Fitting a nanobody to a TusA family sulfurtransferase

The surface that the nanobody covered was mostly beta strand, a mixture of charged and hydrophobic side chains with a little helix and loop alongside. It belonged to a sulfurtransferase of the TusA family from Gammaproteobacteria. Every structure here was predicted, and every binding outcome was computed from those structures rather than measured.

The target sequence was: MTAPTTVDARGLLCPMPVIRVQDKARGLSSGSRLELLATDAGVHVDVPAWCRVHGHVVKACYEQDGEISMLIELGGALPGNNP

The starting nanobody, numbered sequentially rather than by an antibody scheme, was: QVQLQESGGGLVQAGGSLRLSCAASGNSVDDLNMGWYRQAPGKERELVASIVRTGRPNYADSVKGRFTISRDNAKNTVYLQMNSLKPEDTAVYYCAASKNPAIYIRNIDDIKYDYWGQGTQVTVSS

Structure prediction before any mutation:
């Protein structure tokens, strides 16, 4: 229903972008969408890995002029899992 | 199968404002890359503004600071707010969409749009 929440991590090196996303995700419910802005190419490895561990999904990733815009959809707690 | 319908065009004096709407059906707008193109008589169609699935907007230099693209997921609609209009903005404005299933795109300008509206005329009088 709402626009994705933006997490601006441009200029930060891994693992800082994924930490920023994780911190923002704590305040959001399952089904929420986040936009990560980053410049460190390590997010292409770190963020999908983080998503797999927590049941989140990378929905899209766009890059222009060295800036990465990555859309993440948060999963919910699985049965038997607590956040 | 995506269908797009533009509205909001018309005649306006220079310095005025218009808001164009593009209502989409057949797909959620938050799962589409959406764009507004314009074509003036005798000129090539040009990208005016786009909003990709992440929500990131992009603007042509000629409209930056005057035009704002946005989307309303509840209404499944994309808007182009056009302020400080100039006679040079006179054109047919087209809404365009790309279904891009979780694709990595290295340059937003390389997005290819597969679905197009019929266009809406914007005329700015001096």
């Amino acid at each position: 229903m709402t626009a994705p929440t933006t997490v601006d991590a441009r200029g930060l090196l891994c693992p800082m972008p994924v930490i920023r996303v994780q911190d923002k995700a704590r305040g959001l419910s399952s089904g929420s969408r986040l936009e990560l802005l980053a410049t460190d190419a390590g997010v292409h490895v770190d963020v999908p890995a983080w998503c797999r561990v927590h049941g989140h999904v990378v929905k899209a990733c766009y890059e222009q002029d060295g800036e990465i815009s990555m859309l993440i959809e948060l999963g919910g707690a699985l049965p038997g899992n607590n956040p | 199968q995506v269908q797009l319908q533009e509205s909001g065009g018309g005649l306006v004096q220079a310095g005025g404002s218009l808001r164009l709407s593009c209502a989409a059906s057949g797909n959620s707008v938050d799962d589409l890359n959406m764009g507004w193109y314009r074509q003036a008589p005798g000129k090539e169609r040009e990208l005016v503004a786009s909003i990709v699935r992440t929500g990131r907007p992009n603007y042509a230099d000629s409209v930056k600071g005057r035009f704002t693209i946005s989307r309303d997921n509840a209404k499944n609609t994309v808007y182009l707010q056009m302020n400080s209009l100039k006679p040079e903005d006179t054109a047919v404005y087209y809404c365009a969409a790309s279904k891009n299933p979780a694709i990595y795109i290295r340059n937003i300008d390389d997005i290819k749009y597969d679905y197009w509206g019929q266009g809406t005329q914007v005329t700015v009088s001096s």

The first mutant combined Asn33→Asp in the binder's CDR1 loop with Ile105→Val in CDR3, and the predicted binding verdict was favorable. The starting design could not be placed reliably on the target. Now Asp33 lay against target Tyr62 and hydrogen-bonded to it, while Val105 rested on target His44. Neither swap could be credited alone, and both were kept.

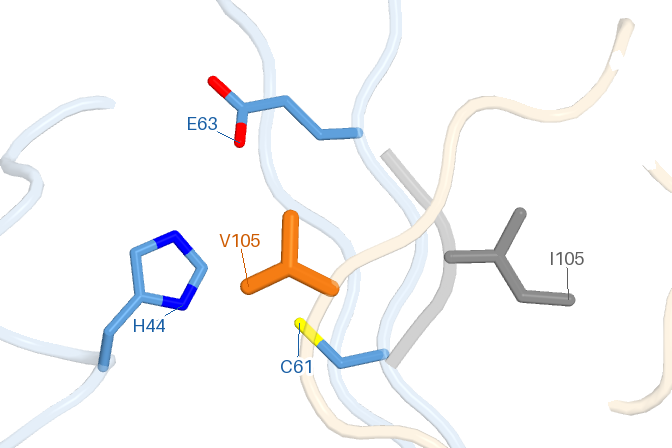
Ile105→Val, with the old binder laid onto the new pose, shows the old side chain in gray, the new in orange, and target His44, Cys61 and Glu63 in blue. In every panel, a dashed line is a polar contact in that particular model; the text follows the consensus of the predictions, so the two can differ.

With Val105→Arg and Ile108→Gln, both in CDR3, the mutant was predicted to bind about as strongly as the best design so far. Arg105 added a hydrogen bond to target His44 and a salt bridge to target Glu63, but Gln108 gave up isoleucine's packing on target Tyr62 and Gln64. Gain and loss may have cancelled, and neither swap was kept.

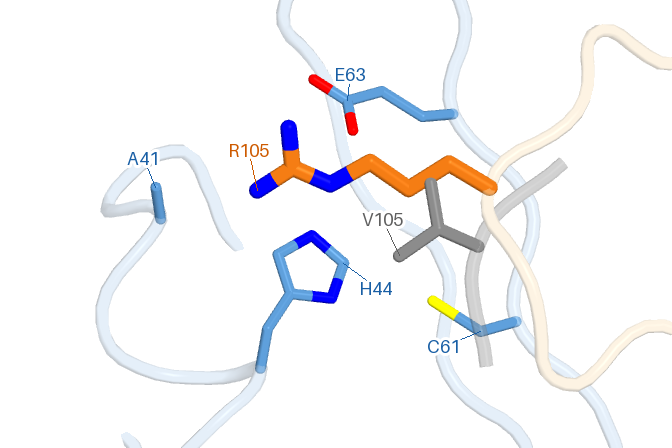
Val105→Arg is shown with target Ala41, His44, Cys61 and Glu63.

As far as predicted binding went, Val52→Ile in CDR2 was neutral. Either side chain leaned on target Tyr62, so the extra carbon apparently added little. Valine stayed.

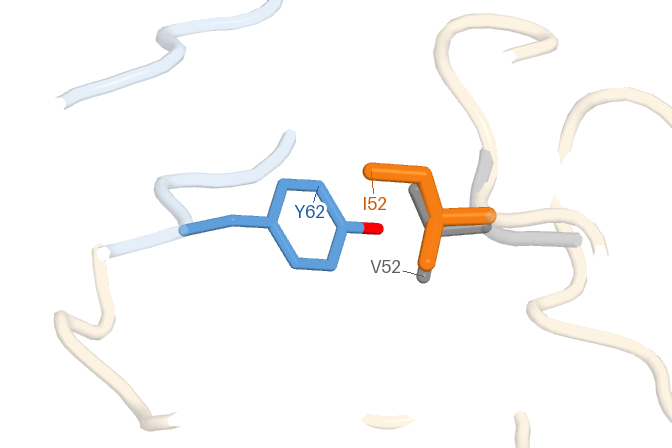
Val52→Ile is shown beside target Tyr62.

For Arg56→Ile in CDR2, the computed verdict was unfavorable. Isoleucine touched target Leu37 and Ser69 but could not make arginine's salt bridge to target Glu35, and binder Arg106 lost a backbone hydrogen bond to target Glu63. New hydrogen bonds elsewhere in CDR2 apparently did not compensate.

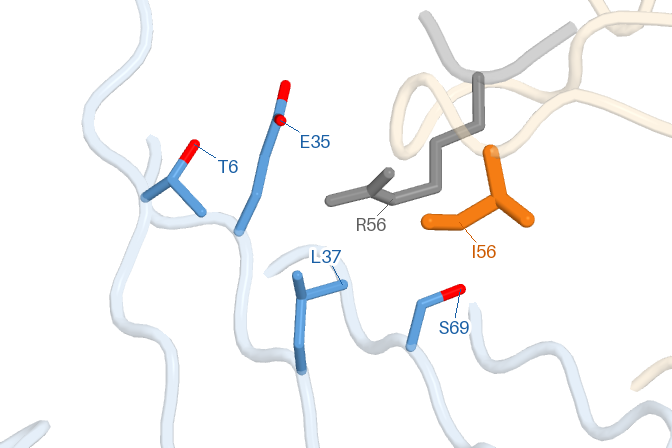
Arg56→Ile is shown with target Thr6, Glu35, Leu37 and Ser69.

The Asp33→Leu mutant was predicted to bind far less strongly than the best design so far, and it had no reliable placement. Leucine is similar in shape to aspartate but cannot accept a hydrogen bond from target Tyr62, which suggested that the polar contact mattered.

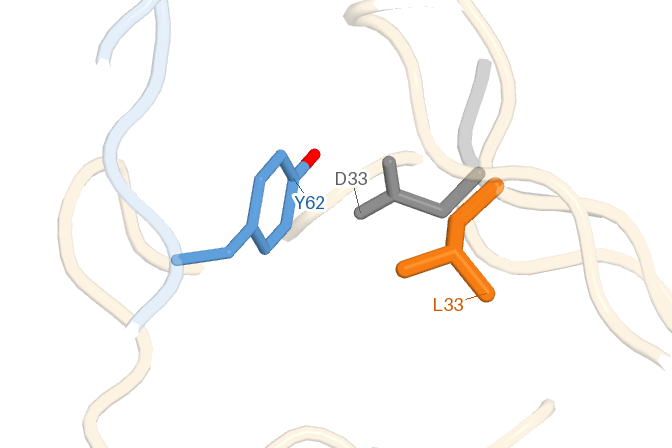
Asp33→Leu is shown beside target Tyr62.

Pairing Asp31→Glu in CDR1 with Arg56→Leu was detrimental to modelled binding. The original residues had formed salt bridges to target Arg33 and Glu35, respectively. Leucine removed the charge needed for the latter, but without a trustworthy pose the two effects could not be separated.

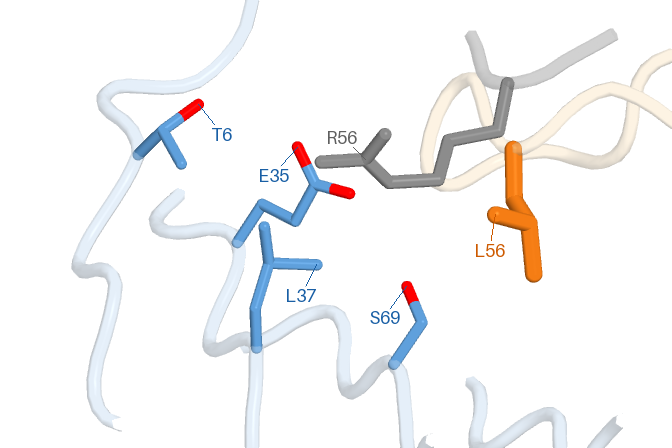
Arg56→Leu is shown with target Thr6, Glu35, Leu37 and Ser69.

For Arg106→Lys in CDR3, the predicted verdict was neutral. Arginine's backbone had hydrogen-bonded to the backbones of target Cys61 and Glu63. Lysine only grazed the target, but binder Val105 took over a backbone bond to Cys61, perhaps offsetting the loss. Arginine stayed.

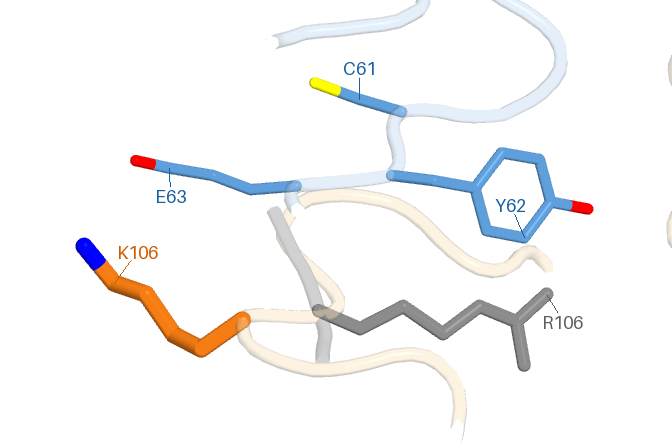
Arg106→Lys is shown with target Cys61, Tyr62 and Glu63.

With Arg53→Phe in CDR2, the mutant was expected to bind less strongly than the best design so far. Arg53 had made a backbone hydrogen bond to target Tyr62, whereas the mutant could not be placed with confidence. A rigid ring may have fitted poorly here.

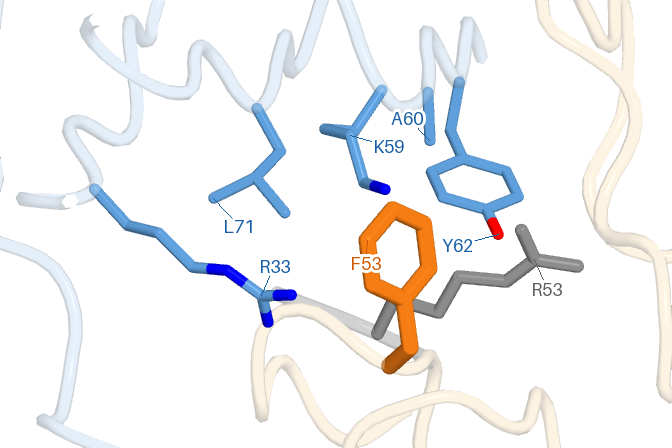
Arg53→Phe is shown with target Arg33, Lys59, Ala60, Tyr62 and Leu71.

As far as computed binding went, Asp30→Glu in CDR1 was neutral, and it was not kept. The backbone hydrogen bond to target Arg33 survived while the salt bridge disappeared, suggesting that this bridge contributed little.

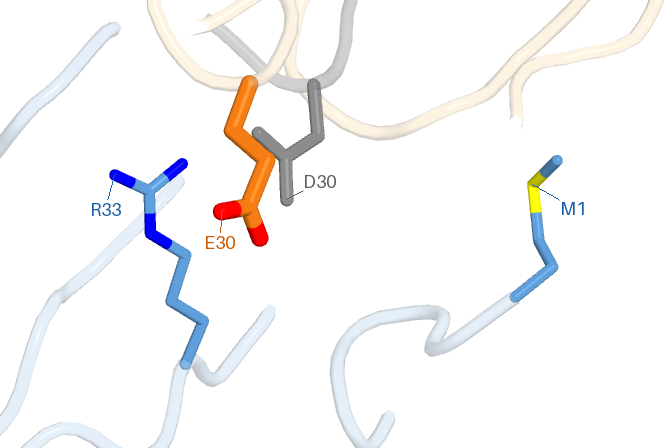
Asp30→Glu is shown with target Met1 and Arg33.

For Ile108→Pro, the predicted verdict was favorable, and proline was carried forward. It sat against target Tyr62 and Gln64 as isoleucine had, and binder Arg53 gained contact with target Ala60. Proline restricts the backbone, so it may have steadied CDR3 while preserving the packing.

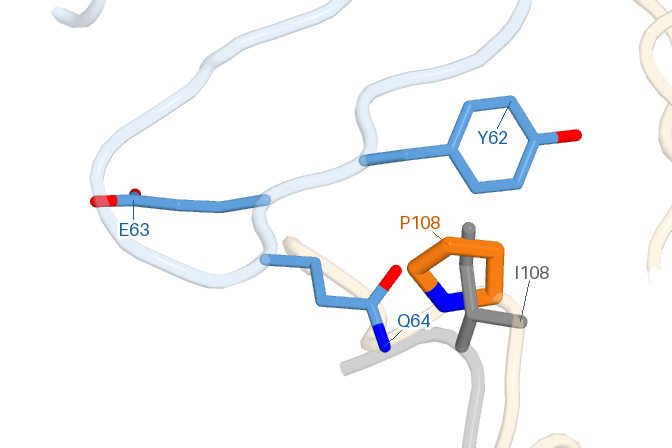
Ile108→Pro is shown with target Tyr62, Glu63 and Gln64.

The mutant joining Val52→Ile with Ala102→Gly in CDR3 was predicted to bind more strongly than the best design so far, and both swaps were kept. Ile52 still met target Tyr62. Alanine had rested on target Lys59 and Ala60, whereas glycine hydrogen-bonded backbone to backbone with target Cys61. Binder Ile103 and Asn107 reached target Val58 and Gln64, respectively, although binder Arg56 lost its packing on target Glu35. Since Ile52 alone had been neutral earlier, glycine was the likelier contributor, perhaps letting the loop approach the strand.

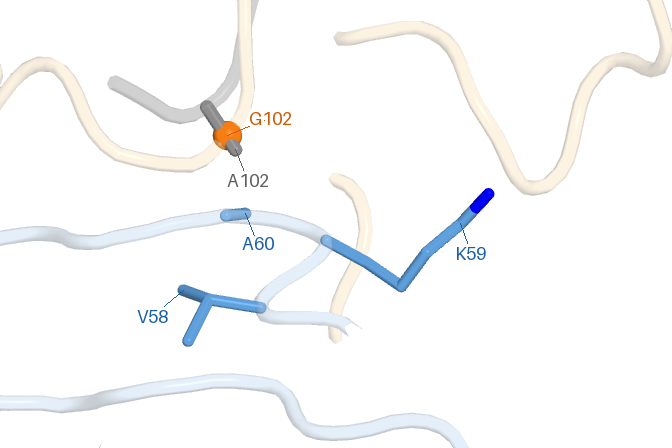
Ala102→Gly is shown with target Val58, Lys59 and Ala60.

Together, the reversions Ile52→Val and Val105→Ile were highly detrimental to predicted binding. Val52 kept its contact with target Tyr62. Ile105 traded packing on target His44 and Cys61 for packing on Tyr62 and backbone bonds to Cys61 and Glu63. Meanwhile binder Gly102 lost its backbone bond, and binder Arg53 lost hold of target Lys59 and Ala60. The larger residue may have shifted CDR3, though its effect was not isolated.

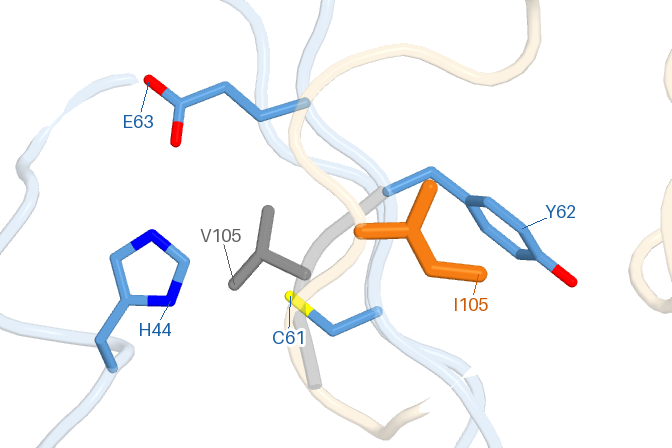
Val105→Ile is shown with target His44, Cys61, Tyr62 and Glu63.

When Arg106→Lys was tried again, the computed verdict was strongly unfavorable. Lysine retained contact with target Tyr62 and the backbone bond to Glu63, but lost the bond to Cys61, this time with no replacement. Binder Arg53 and Asn73 also lost contacts. A swap tolerated earlier had become costly, possibly because the loop around it had changed.

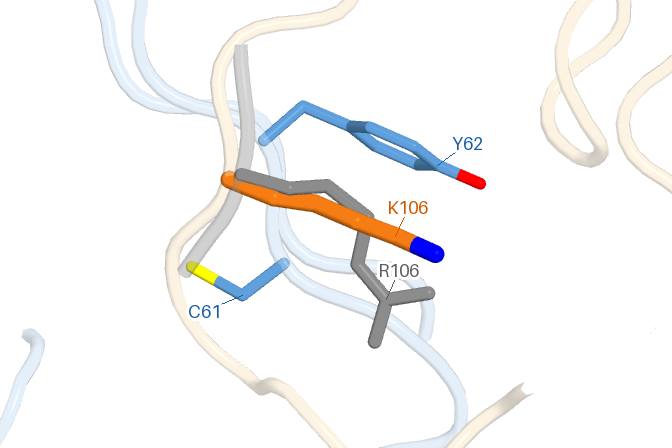
Arg106→Lys is shown with target Cys61 and Tyr62.

With Asp33→Tyr and Val105→His, the mutant was predicted to bind far less strongly than the best design so far. No dependable pose emerged. Aspartate had bonded to target Tyr62 and valine had nestled against target His44 and Cys61, so either new ring might have crowded a close fit.

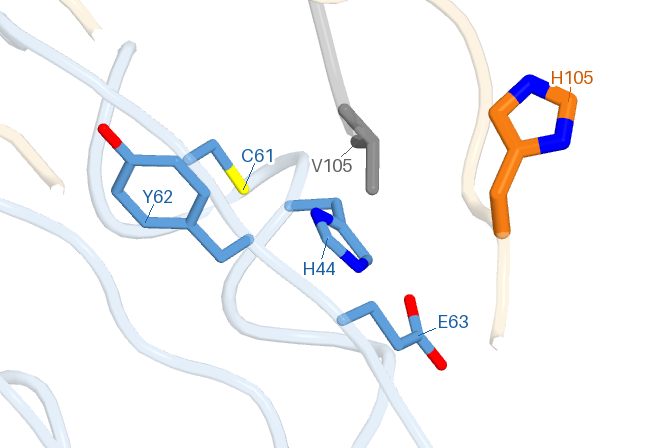
Val105→His, with the mutant laid onto the earlier pose, is shown with target His44, Cys61, Tyr62 and Glu63.

As far as modelled binding went, Asp31→Tyr with Asp33→Glu was highly detrimental, leaving the pose uncertain. Tyrosine removed the charge that had paired with target Arg33 and Lys59, and glutamate lengthened the side chain bonded to target Tyr62. Either could have been responsible.

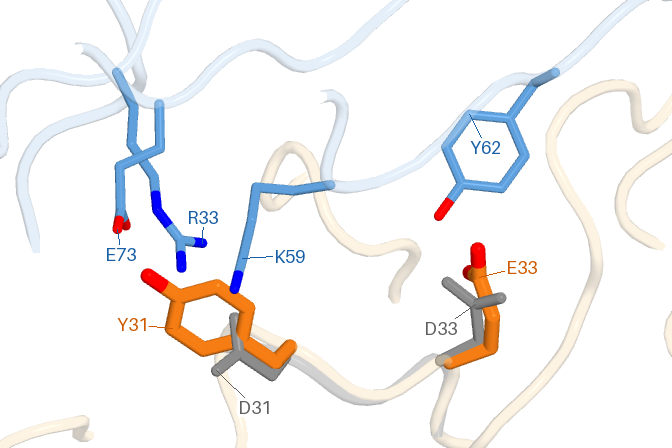
Asp31→Tyr and Asp33→Glu, with the mutant laid onto the earlier pose, are shown with target Arg33, Lys59, Tyr62 and Glu73.

For Tyr104→Trp in CDR3, the predicted verdict was unfavorable. Both rings merely brushed target Cys61, but binder Val105 lost contact with target His44, and binder Asn107 lost its hydrogen bond to target Gln64. The added bulk may have acted indirectly, through loop shape.

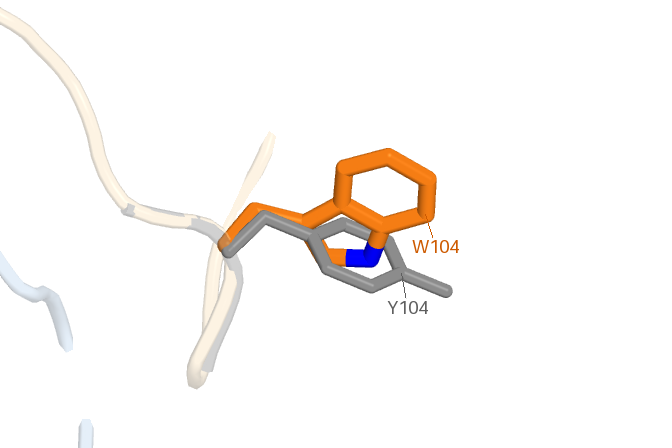
Tyr104→Trp is shown with no target residue near enough to draw.

The Arg56→Asn mutant was expected to bind far less strongly than the best design so far. Short, uncharged asparagine scarcely reached target Glu35, and binder Arg53 and Val105 lost packing too. Like isoleucine and leucine, it could not supply the salt bridge, a plausible common cause.

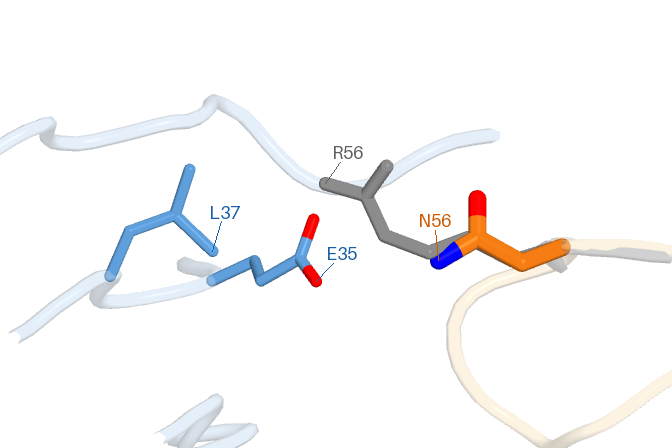
Arg56→Asn is shown with target Glu35 and Leu37.

As far as predicted binding went, Arg53→Met was beneficial, and it was kept. Methionine gave up a hydrogen bond to the backbone of target Lys59 but spread its packing from target Ala60 to Lys59 and Leu71, retaining the backbone bond to Tyr62. Binder Asn100 gained contacts with target Ala60 and Tyr62, while binder Asp30, Val105 and Asn107 each lost an interaction. A flexible, nonpolar chain seemed to suit this patch better than charged arginine or rigid phenylalanine.

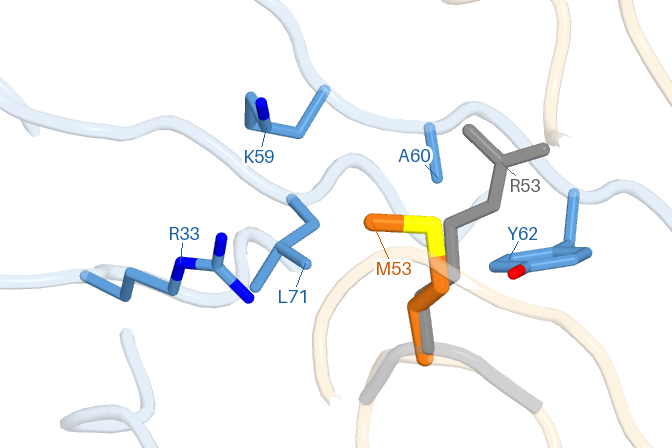
Arg53→Met is shown with target Arg33, Lys59, Ala60, Tyr62 and Leu71.

That mutant was the best overall, with a confidently modelled interface and far better predicted binding than the start. It carried Asn33→Asp, Val52→Ile, Arg53→Met, Ala102→Gly, Ile105→Val and Ile108→Pro.

Its sequence was: QVQLQESGGGLVQAGGSLRLSCAASGNSVDDLDMGWYRQAPGKERELVASIIMTGRPNYADSVKGRFTISRDNAKNTVYLQMNSLKPEDTAVYYCAASKNPGIYVRNPDDIKYDYWGQGTQVTVSS

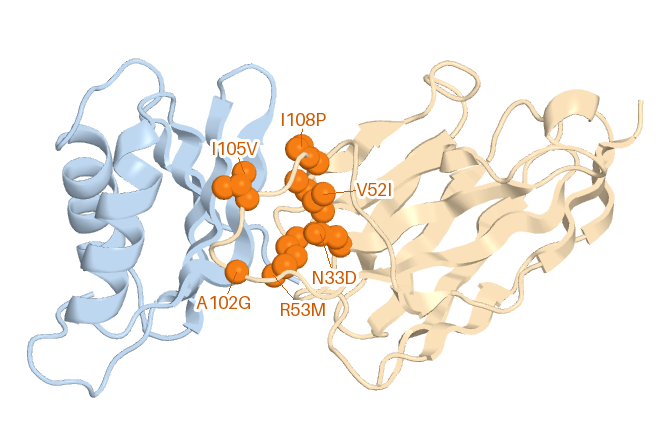
The final complex shows the target in pale blue and the binder in pale orange, with side chains changed from the start as orange spheres.

The predictions favored a binder that surrounded target Tyr62, with a short hydrogen-bonding acid at binder position 33, nonpolar packing from Ile52 and Pro108, and flexible Met53 over the neighboring patch. They favored a CDR3 that paired its backbone with target Cys61 and Glu63, using Gly102 and Arg106 with compact Val105 between them. They also appeared to favor complementary charges: binder Asp31 facing target Arg33 and Lys59, and arginine at binder position 56, although its bridge to target Glu35 was not among the final contacts.

What the predictions disfavored was leucine at binder position 33, phenylalanine at 53, tryptophan at 104 and uncharged residues at 56. Larger residues at 31 and 33 also fared poorly, though only in paired swaps. Even lysine for arginine at 106 was best avoided once the surrounding loop had changed.